User: The DUF7828 domain-containing protein from Enterobacterales poses a mixed chemical problem: oily side chains lie beside glutamates and exposed backbone, so a binder has to cover grease without stranding polar groups.

The target sequence is: MKQKPVKNALIMFGSAYLVNAEEISPIFGKFYCFYCTSPMIYVCANESQKEHFVHDLTALTYQAADICPYLMPD

The starting antibody Fv is: VH: QVQLVQSGAEVKKPGSSVKVSCKASGGTISKYVVSWVRQAPGQGLEWMGGIFLLFGEINYAQKFQGRVTITADESTSTAYMELSSLRSEDTAVYYCARTDENQRFQYYFAIWGQGTMVTVSS VL: DIQMTQSPSTLSASVGDRVTITCRASQSVSSHLAWYQQKPGKAPKLLIYKASNLQSGVPSRFSGSGSGTEFTLTISSLQPDDFATYYCQQADSLPLTFGGGTKVEIK

Predicted starting complex, target first:
Amino acid sequence: MKQKPVKNALIMFGSAYLVNAEEISPIFGKFYCFYCTSPMIYVCANESQKEHFVHDLTALTYQAADICPYLMPD
Amino acid sequence: QVQLVQSGAEVKKPGSSVKVSCKASGGTISKYVVSWVRQAPGQGLEWMGGIFLLFGEINYAQKFQGRVTITADESTSTAYMELSSLRSEDTAVYYCARTDENQRFQYYFAIWGQGTMVTVSS
Amino acid sequence: DIQMTQSPSTLSASVGDRVTITCRASQSVSSHLAWYQQKPGKAPKLLIYKASNLQSGVPSRFSGSGSGTEFTLTISSLQPDDFATYYCQQADSLPLTFGGGTKVEIK
């Protein structure tokens, strides 16, 4: 399963809030995909990419993998 | 503009507790990270812990775990820090600090209370 | 815990000087670093957040740079209002930790 980096993810408290990886602290630690609601991992900036999120592939359901535009079959 | 107003200075004996209040005027505290930071005389800044009430998150520095309790009252826009089993080393100015809207989900503190001097002496 | 080491501890400078203060983290903090100014008897004031972003209302002579483990605060032309103690703070992980401070004094 291949995936595209994602700039925005959800954080959840009472309500869902859409946050940009460049504007959120990694300390919060619990991030979810806007499209499929699967758990996301915060990735720090490196030389080639700014801060972003990636899917936690160990926590994916088959249905999430089917509907999410950021997930691609190998 | 939001202001954080803290309770007045306190003189305490070793082994007692202190509870410092931090009231937000012109805004709220529940939707922001509120932290407590202390500064011993002539020393640097030390983070003690913080609360993000809307998330239901409370975090303590391990050094203070078991002695510090941080709470907040949304209806009065007031945060509290209680430090128990006081020692002379706890003599410090205690600050509350809050993020601003531009850093709401981050740990950069744009808004600070005036500080509360707590003196622990026998 | 991430240790933050500032240098120098004390710096003497004249009005108009370019001042550079450094902050080193014991492990990478990415760009999750703030700079604060503190004057005697006053609360800290946020100058720079996320390593290089100038806080609203802070004069443009202040700038921040760096990432990973090495960061600098620069005052391009020191003014009388800038004599103070400066602290860095990492915001990458808990517990939040501060540098030991750099006192900028009149030469």

Where do they meet?

Model: All structures and binding outcomes here are computed, not measured. Numbering is sequential along each chain; antibody residues carry VH or VL, and the rest are the target's.

The VH loops cover a hydrophobic patch that includes Ile11, Phe13, Tyr17, Val19, Ile24 and Phe28. The VL loops meet Pro26 and Ile27 on a short helix, along with Glu22, Tyr42, Cys44 and Glu51. Each step is built on, and judged against, the current lead, initially this Fv.

User: VL Lys50 in CDR-L2 forms a salt bridge with Glu51 and a hydrogen bond to the Glu22 backbone, while VL Ser93 in CDR-L3 grazes Ile27. Tighter or looser binding after swapping both to Asn?

Model: Looser, by prediction, so the start stays the lead. The complex cannot be placed reliably, leaving the new contacts unknown. Losing a positive charge beside a glutamate is a plausible cause, but neither swap is isolated.

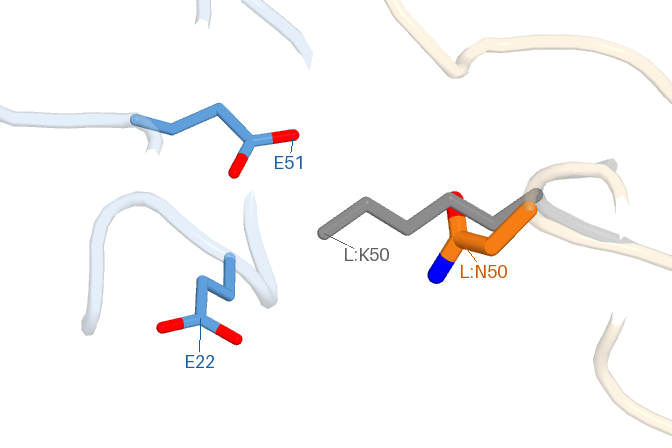
VL Lys50 to Asn near Glu22 and Glu51, with the old side chain gray, the new one orange and target residues blue. These views use one predicted model apiece and draw its polar contacts as dashes; the text counts only contacts that most of the models share.

User: VL Asp92 in CDR-L3 skims Pro26 and Ile27. Would swapping it to Leu leave binding unaffected?

Model: No, predicted binding rises, and this becomes the current lead. Leucine lightly brushes the same residues plus Cys44, while VL His32 stops packing against Tyr42. Such faint contacts explain little; perhaps removing a carboxylate from nonpolar surroundings helps.

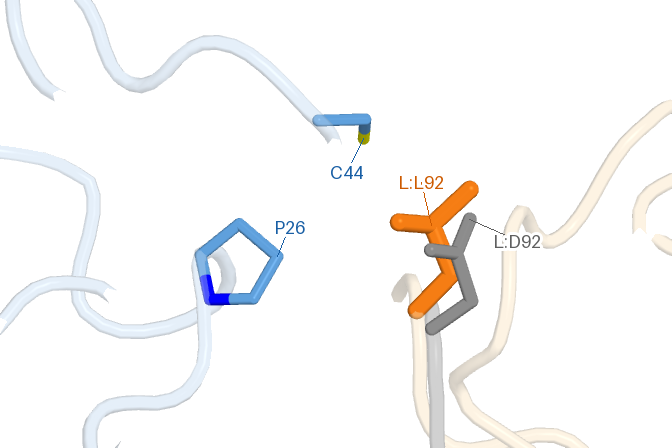
VL Asp92 to Leu beside target Pro26 and Cys44.

User: VH Tyr107 in CDR-H3 rests against Ser25, Ile27 and Phe28. Does VH Tyr107 to Asn strengthen or weaken the complex?

Model: It greatly weakens the modelled complex and is dropped. Asparagine only grazes Ser25 and Ile27 and misses Phe28. A polar amide probably suits this oily helix poorly.

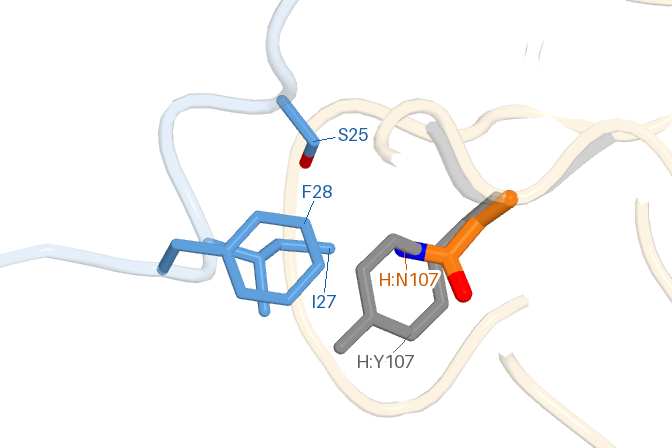
VH Tyr107 to Asn beside target Ser25, Ile27 and Phe28.

User: VH Phe52 in CDR-H2 leans on Phe28. Is VH Phe52 to Tyr, with VH Tyr107 to Gln against the helix, an upgrade over the current lead?

Model: No, it's a predicted downgrade. VH Tyr52 still meets Phe28, but VH Gln107 holds only Ile27. VH Phe105 also loses Ile11 and Phe28, and VH Gln106 loses Ile24. The amide may unsettle CDR-H3, though the added hydroxyl could contribute.

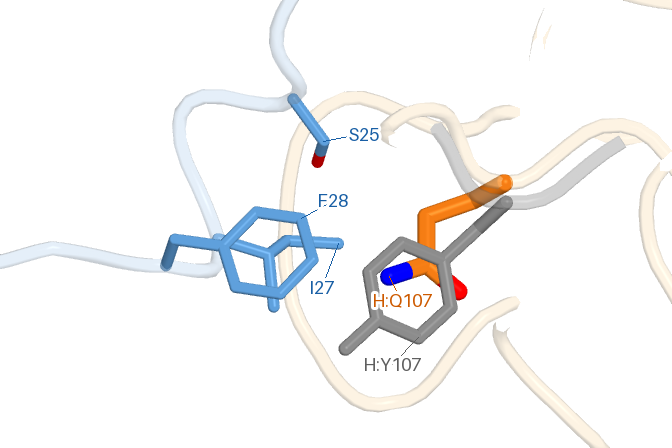
VH Tyr107 to Gln beside target Ser25, Ile27 and Phe28.

User: VH Phe55 in CDR-H2 covers Ile11, Phe13, Tyr17 and Phe28, and VL Leu94 in CDR-L3 touches Ile27. Tighter or looser after VH Phe55 to Val and VL Leu94 to Tyr?

Model: Looser in the prediction, so the lead stands. Valine reaches only Phe13, while tyrosine keeps Ile27. VL Ala91 gains a backbone hydrogen bond to Ser25 and VL Leu92 settles onto Pro26, but the lost hydrophobic coverage probably outweighs both.

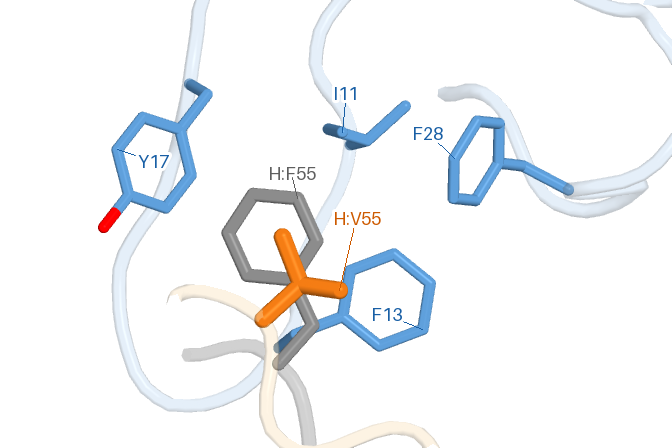
VH Phe55 to Val beside target Ile11, Phe13, Tyr17 and Phe28.

User: VL Lys50 holds Glu22 and Glu51, and VL Leu92 brushes Pro26, Ile27 and Cys44. Would VL Lys50 to Val with VL Leu92 to Gln leave binding unaffected?

Model: No, computed binding drops steeply, and both are discarded. No trustworthy arrangement of the complex emerges. Valine cannot make the salt bridge and glutamine returns polarity to a nonpolar spot, so either could be responsible.

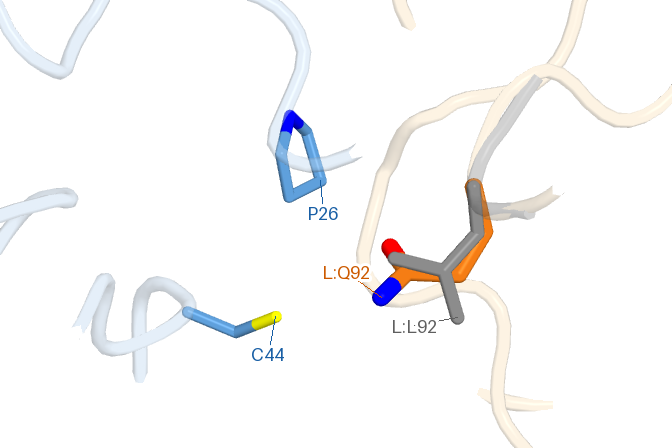
VL Leu92 to Gln near target Pro26 and Cys44, overlaid on the earlier design's pose.

User: VL Leu96 in CDR-L3 just reaches Ile27. Does VL Leu96 to Val strengthen or weaken the complex?

Model: It is predicted to weaken it, so leucine stays. Valine still grazes Ile27, so that contact offers no explanation. VH Tyr107 loses Ser25, and VH Gln106 trades packing against Glu23 for a hydrogen bond to its backbone, suggesting that leucine helps position CDR-H3.

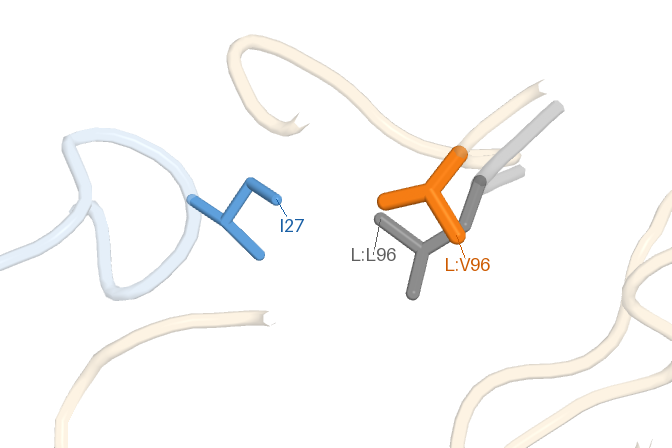
VL Leu96 to Val beside target Ile27.

User: VH Phe52 and VH Phe55 sit on the hydrophobic patch. VH Phe105 in CDR-H3 covers Ile11, Val19, Ile24 and Phe28 and pairs backbones with Ser25. VL His32 in CDR-L1 touches Pro26 and hydrogen-bonds to Tyr42. Is combining VH Phe52 to Ala, VH Phe55 to Lys, VH Phe105 to Trp and VL His32 to Trp an upgrade?

Model: Yes, it's a predicted upgrade, and all four enter the current lead. VH Trp105 adds Phe13 and Tyr17 to the old contacts, and VL Trp32 adds Ile24 and Ser25. VH Ala52 touches Phe13, while VH Lys55 lies against Phe13 and Phe28 and hydrogen-bonds to the Phe28 backbone.

Elsewhere, VH Val33 meets Phe28, and VH Leu54 and VH Gln106 bond to the backbones of Gly14 and Glu23, respectively, though VH Gln106 loses Ile24 and VH Tyr107 loses Ser25. A slimmer CDR-H2 may make room for the broader CDR-H3 ring, but no single swap can take the credit.

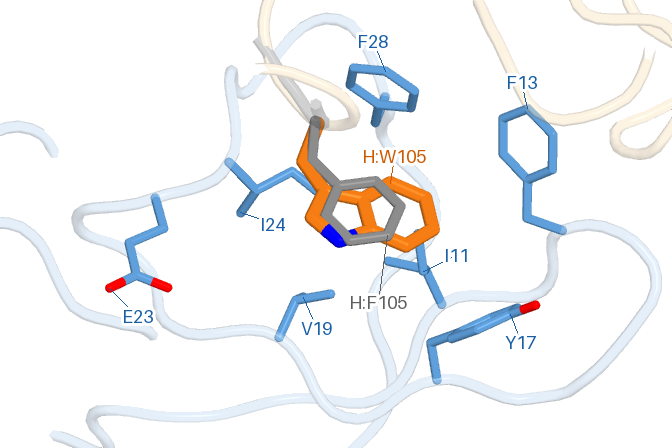
VH Phe105 to Trp among target Ile11, Phe13, Tyr17, Val19, Glu23, Ile24 and Phe28.

User: VH Arg104 in CDR-H3 packs and hydrogen-bonds with Tyr17, and the VL Ala91 backbone in CDR-L3 bonds to Ser25. Tighter or looser after VH Arg104 to Leu and VL Ala91 to Gly, plus the reversions VH Trp105 to Phe and VL Trp32 to His?

Model: Looser, as modelled, so none is kept. VH Leu104 has no lasting target contact, VL His32 misses Ile24, and VH Ala52 loses Phe13. VL Gly91 keeps its bond, and VH Phe105 reaches everything tryptophan does, so that wider reach doesn't require tryptophan. The cost may be shared among the swaps.

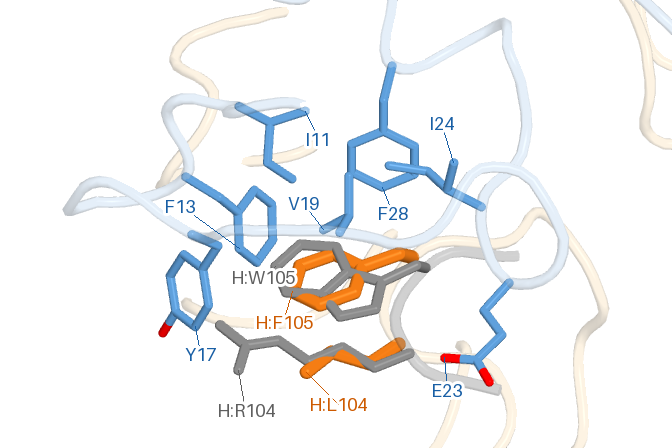
VH Trp105 to Phe and VH Arg104 to Leu, with target residues including Phe13, Tyr17, Ile24 and Phe28.

User: VH Leu54 in CDR-H2 touches Phe13 and pairs backbones with Gly14, while VL Leu92 rests on Pro26. Would VH Leu54 to Tyr and VL Leu92 to Met leave binding unaffected?

Model: Yes, predicted binding is essentially unaffected, and the lead stands. Both keep the old contacts, with tyrosine adding packing against Gly14 and methionine against Cys44. VH Tyr107 regains Ser25, but VL Trp32 loses its bond to Tyr42. These shifts may cancel.

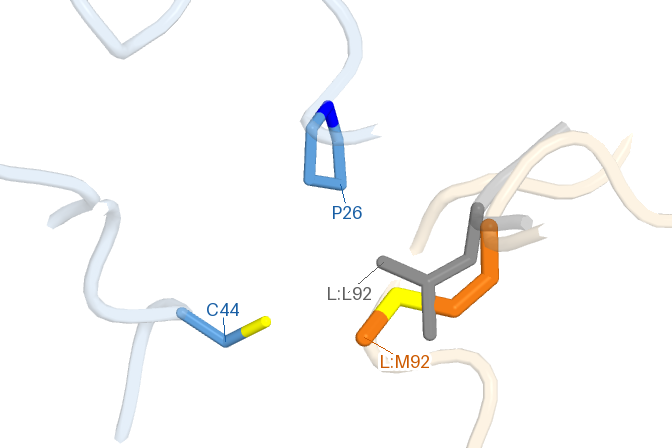
VL Leu92 to Met beside target Pro26 and Cys44.

User: VH Tyr107 lies against Ile27 and Phe28; VL Trp32 covers Ile24, Ser25 and Pro26 and bonds to Tyr42. Does VH Tyr107 to Arg with VL Trp32 to Leu strengthen or weaken the complex?

Model: It weakens the predicted complex severely, and neither is kept. The placement is too uncertain to read contacts. Putting a charge against the oily helix while removing a broad ring nearby is probably costly, though the effects can't be separated.

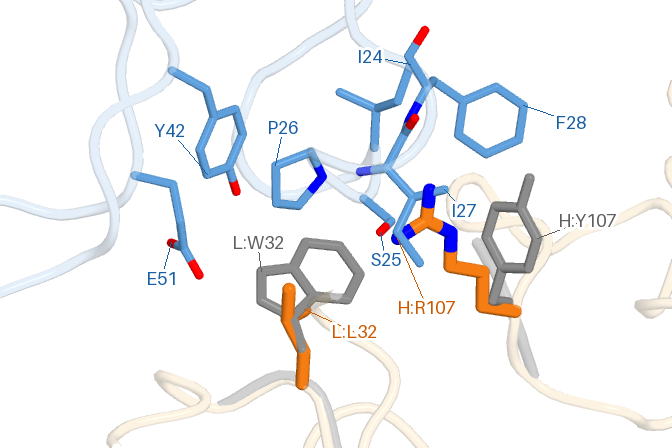
VL Trp32 to Leu and VH Tyr107 to Arg, overlaid on the earlier design's pose, near target Ile24 through Phe28, Tyr42 and Glu51.

User: VH Thr99 in CDR-H3 has no consistent target contact, and VL Leu94 touches Ile27. Is VH Thr99 to Glu with VL Leu94 to Tyr an upgrade?

Model: Yes, it's a computed upgrade and becomes the current lead. VH Glu99 also stays off the target, and VL Tyr94 keeps Ile27. VL Leu96 closes onto Ile27 and VH Tyr107 regains Ser25, while VH Val33 loses Phe28, VH Ala52 loses Phe13 and VH Arg104 loses its bond to Tyr17.

A snugger fit around the helix may help, but the contacts don't settle it. The same tyrosine appears in an earlier losing pair, so it cannot be credited alone.

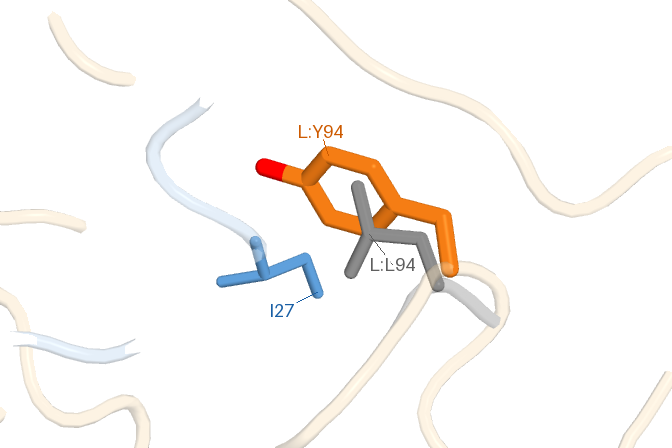
VL Leu94 to Tyr beside target Ile27.

User: VH Arg104 now skims Phe13, Tyr17 and Glu23, and VL Lys50 still holds Glu22 and Glu51. Tighter or looser after VH Arg104 to Leu and VL Lys50 to Asn?

Model: Looser, by prediction, so both are dropped. Leucine only brushes Glu23, and asparagine finds no stable partner. Each swap removes positive charge near glutamates, with the lost salt bridge a likely contributor.

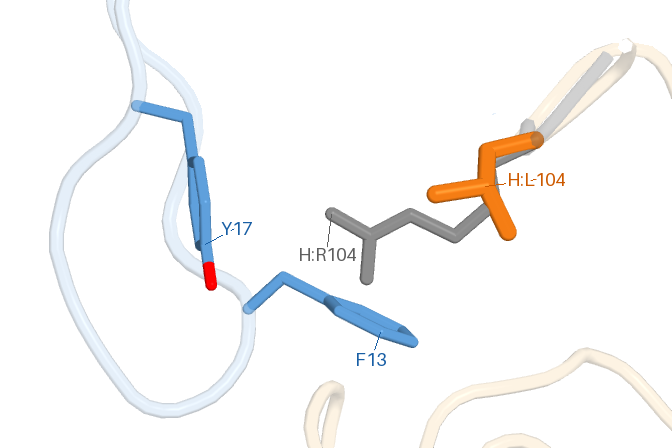
VH Arg104 to Leu beside target Phe13 and Tyr17.

User: VH Leu54 rests on Phe13 and Gly14 and pairs backbones with Gly14. Would VH Leu54 to Gly leave binding unaffected?

Model: Yes, essentially unaffected in the prediction, and the lead keeps leucine. Glycine gives up the packing but retains the hydrogen bond, while VH Ala52 picks up Phe13. The backbone seems to matter more here than the side chain, which also fits the tolerance for tyrosine.

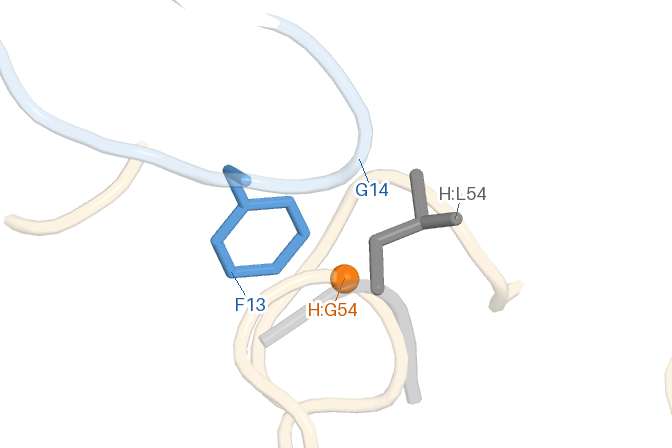
VH Leu54 to Gly beside target Phe13 and Gly14.

User: VH Tyr107 now touches Ser25 and Ile27. Does VH Tyr107 to Ala, together with that same VH Leu54 to Gly, strengthen or weaken the complex?

Model: It does neither, as modelled, so the lead is unchanged. Glycine keeps its backbone bond and alanine meets Phe28. VL Leu96 loses Ile27, but VH Val33 gains Phe28, VH Ala52 gains Phe13 and VH Lys55 bonds to the Gly29 backbone.

The earlier losses on replacing VH Tyr107 may therefore reflect polarity more than size, although the surrounding interface has changed since those steps.

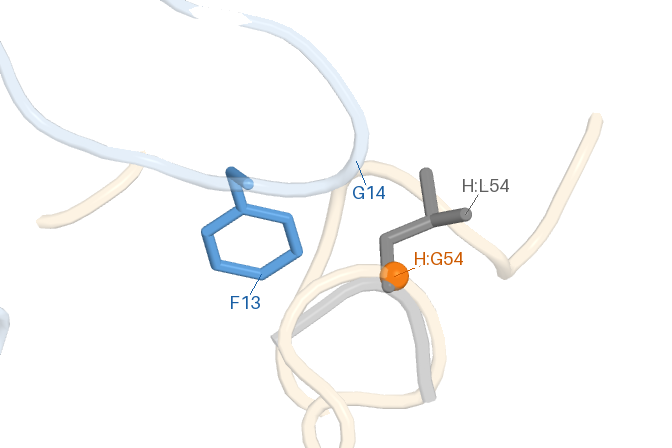
VH Leu54 to Gly in the paired swap, beside target Phe13 and Gly14.

User: VH Gln106 in CDR-H3 lies against Glu23 and bonds to its backbone, and the VL Ala91 backbone bonds to Ser25. Is VH Gln106 to Thr with VL Ala91 to Ser an upgrade?

Model: No, it's a large predicted downgrade. Serine keeps the Ser25 bond, but threonine merely grazes Glu23 and Ser25. VH Leu54 loses its hold on Gly14 and VH Trp105 loses Phe13, despite new packing elsewhere against Tyr17 and Phe28. Threonine is probably too short to replace glutamine's bond, though the serine hydroxyl may also disturb the fit.

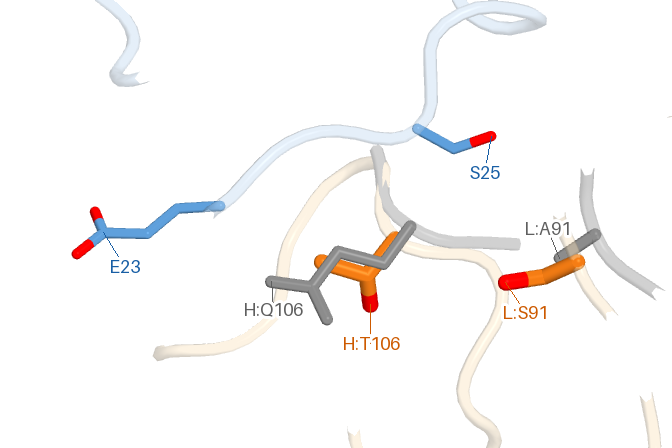
VH Gln106 to Thr and VL Ala91 to Ser beside target Glu23 and Ser25.

User: Which design comes out best overall?

Model: The current lead, which is predicted to bind far better than the start, with a confidently modelled interface. It carries VH Phe52 to Ala, VH Phe55 to Lys, VH Thr99 to Glu, VH Phe105 to Trp, VL His32 to Trp, VL Asp92 to Leu and VL Leu94 to Tyr.

Its sequence is: VH: QVQLVQSGAEVKKPGSSVKVSCKASGGTISKYVVSWVRQAPGQGLEWMGGIALLKGEINYAQKFQGRVTITADESTSTAYMELSSLRSEDTAVYYCAREDENQRWQYYFAIWGQGTMVTVSS VL: DIQMTQSPSTLSASVGDRVTITCRASQSVSSWLAWYQQKPGKAPKLLIYKASNLQSGVPSRFSGSGSGTEFTLTISSLQPDDFATYYCQQALSYPLTFGGGTKVEIK

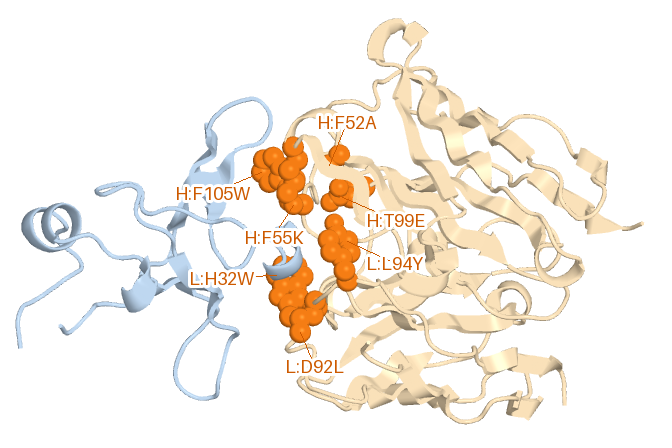
The whole final complex, with the target pale blue, the binder pale orange and side chains that differ from the start as orange spheres.

User: What does this target want from a binder?

Model: The predictions favor aromatic cover edged with hydrogen bonds to the target's backbone. VH Trp105 spans the hydrophobic patch, VL Trp32 covers Ile24 through Pro26, and VH Lys55 offers both packing and a bond to Phe28, though these are supported only as a group with VH Ala52. Around the helix, they favor largely nonpolar side chains: VL Leu92 over aspartate, VL Leu96 over valine, and VL Tyr94 when paired with VH Glu99.

At the polar edge, they favor keeping positive VL Lys50 by Glu51 and the long amide of VH Gln106 by Glu23, both inferred from combined swaps. VH Leu54 can vary while its backbone still meets Gly14. They argue against amides or arginine in place of VH Tyr107, where alanine appears tolerable, and against stripping positive charge from beside the target's glutamates.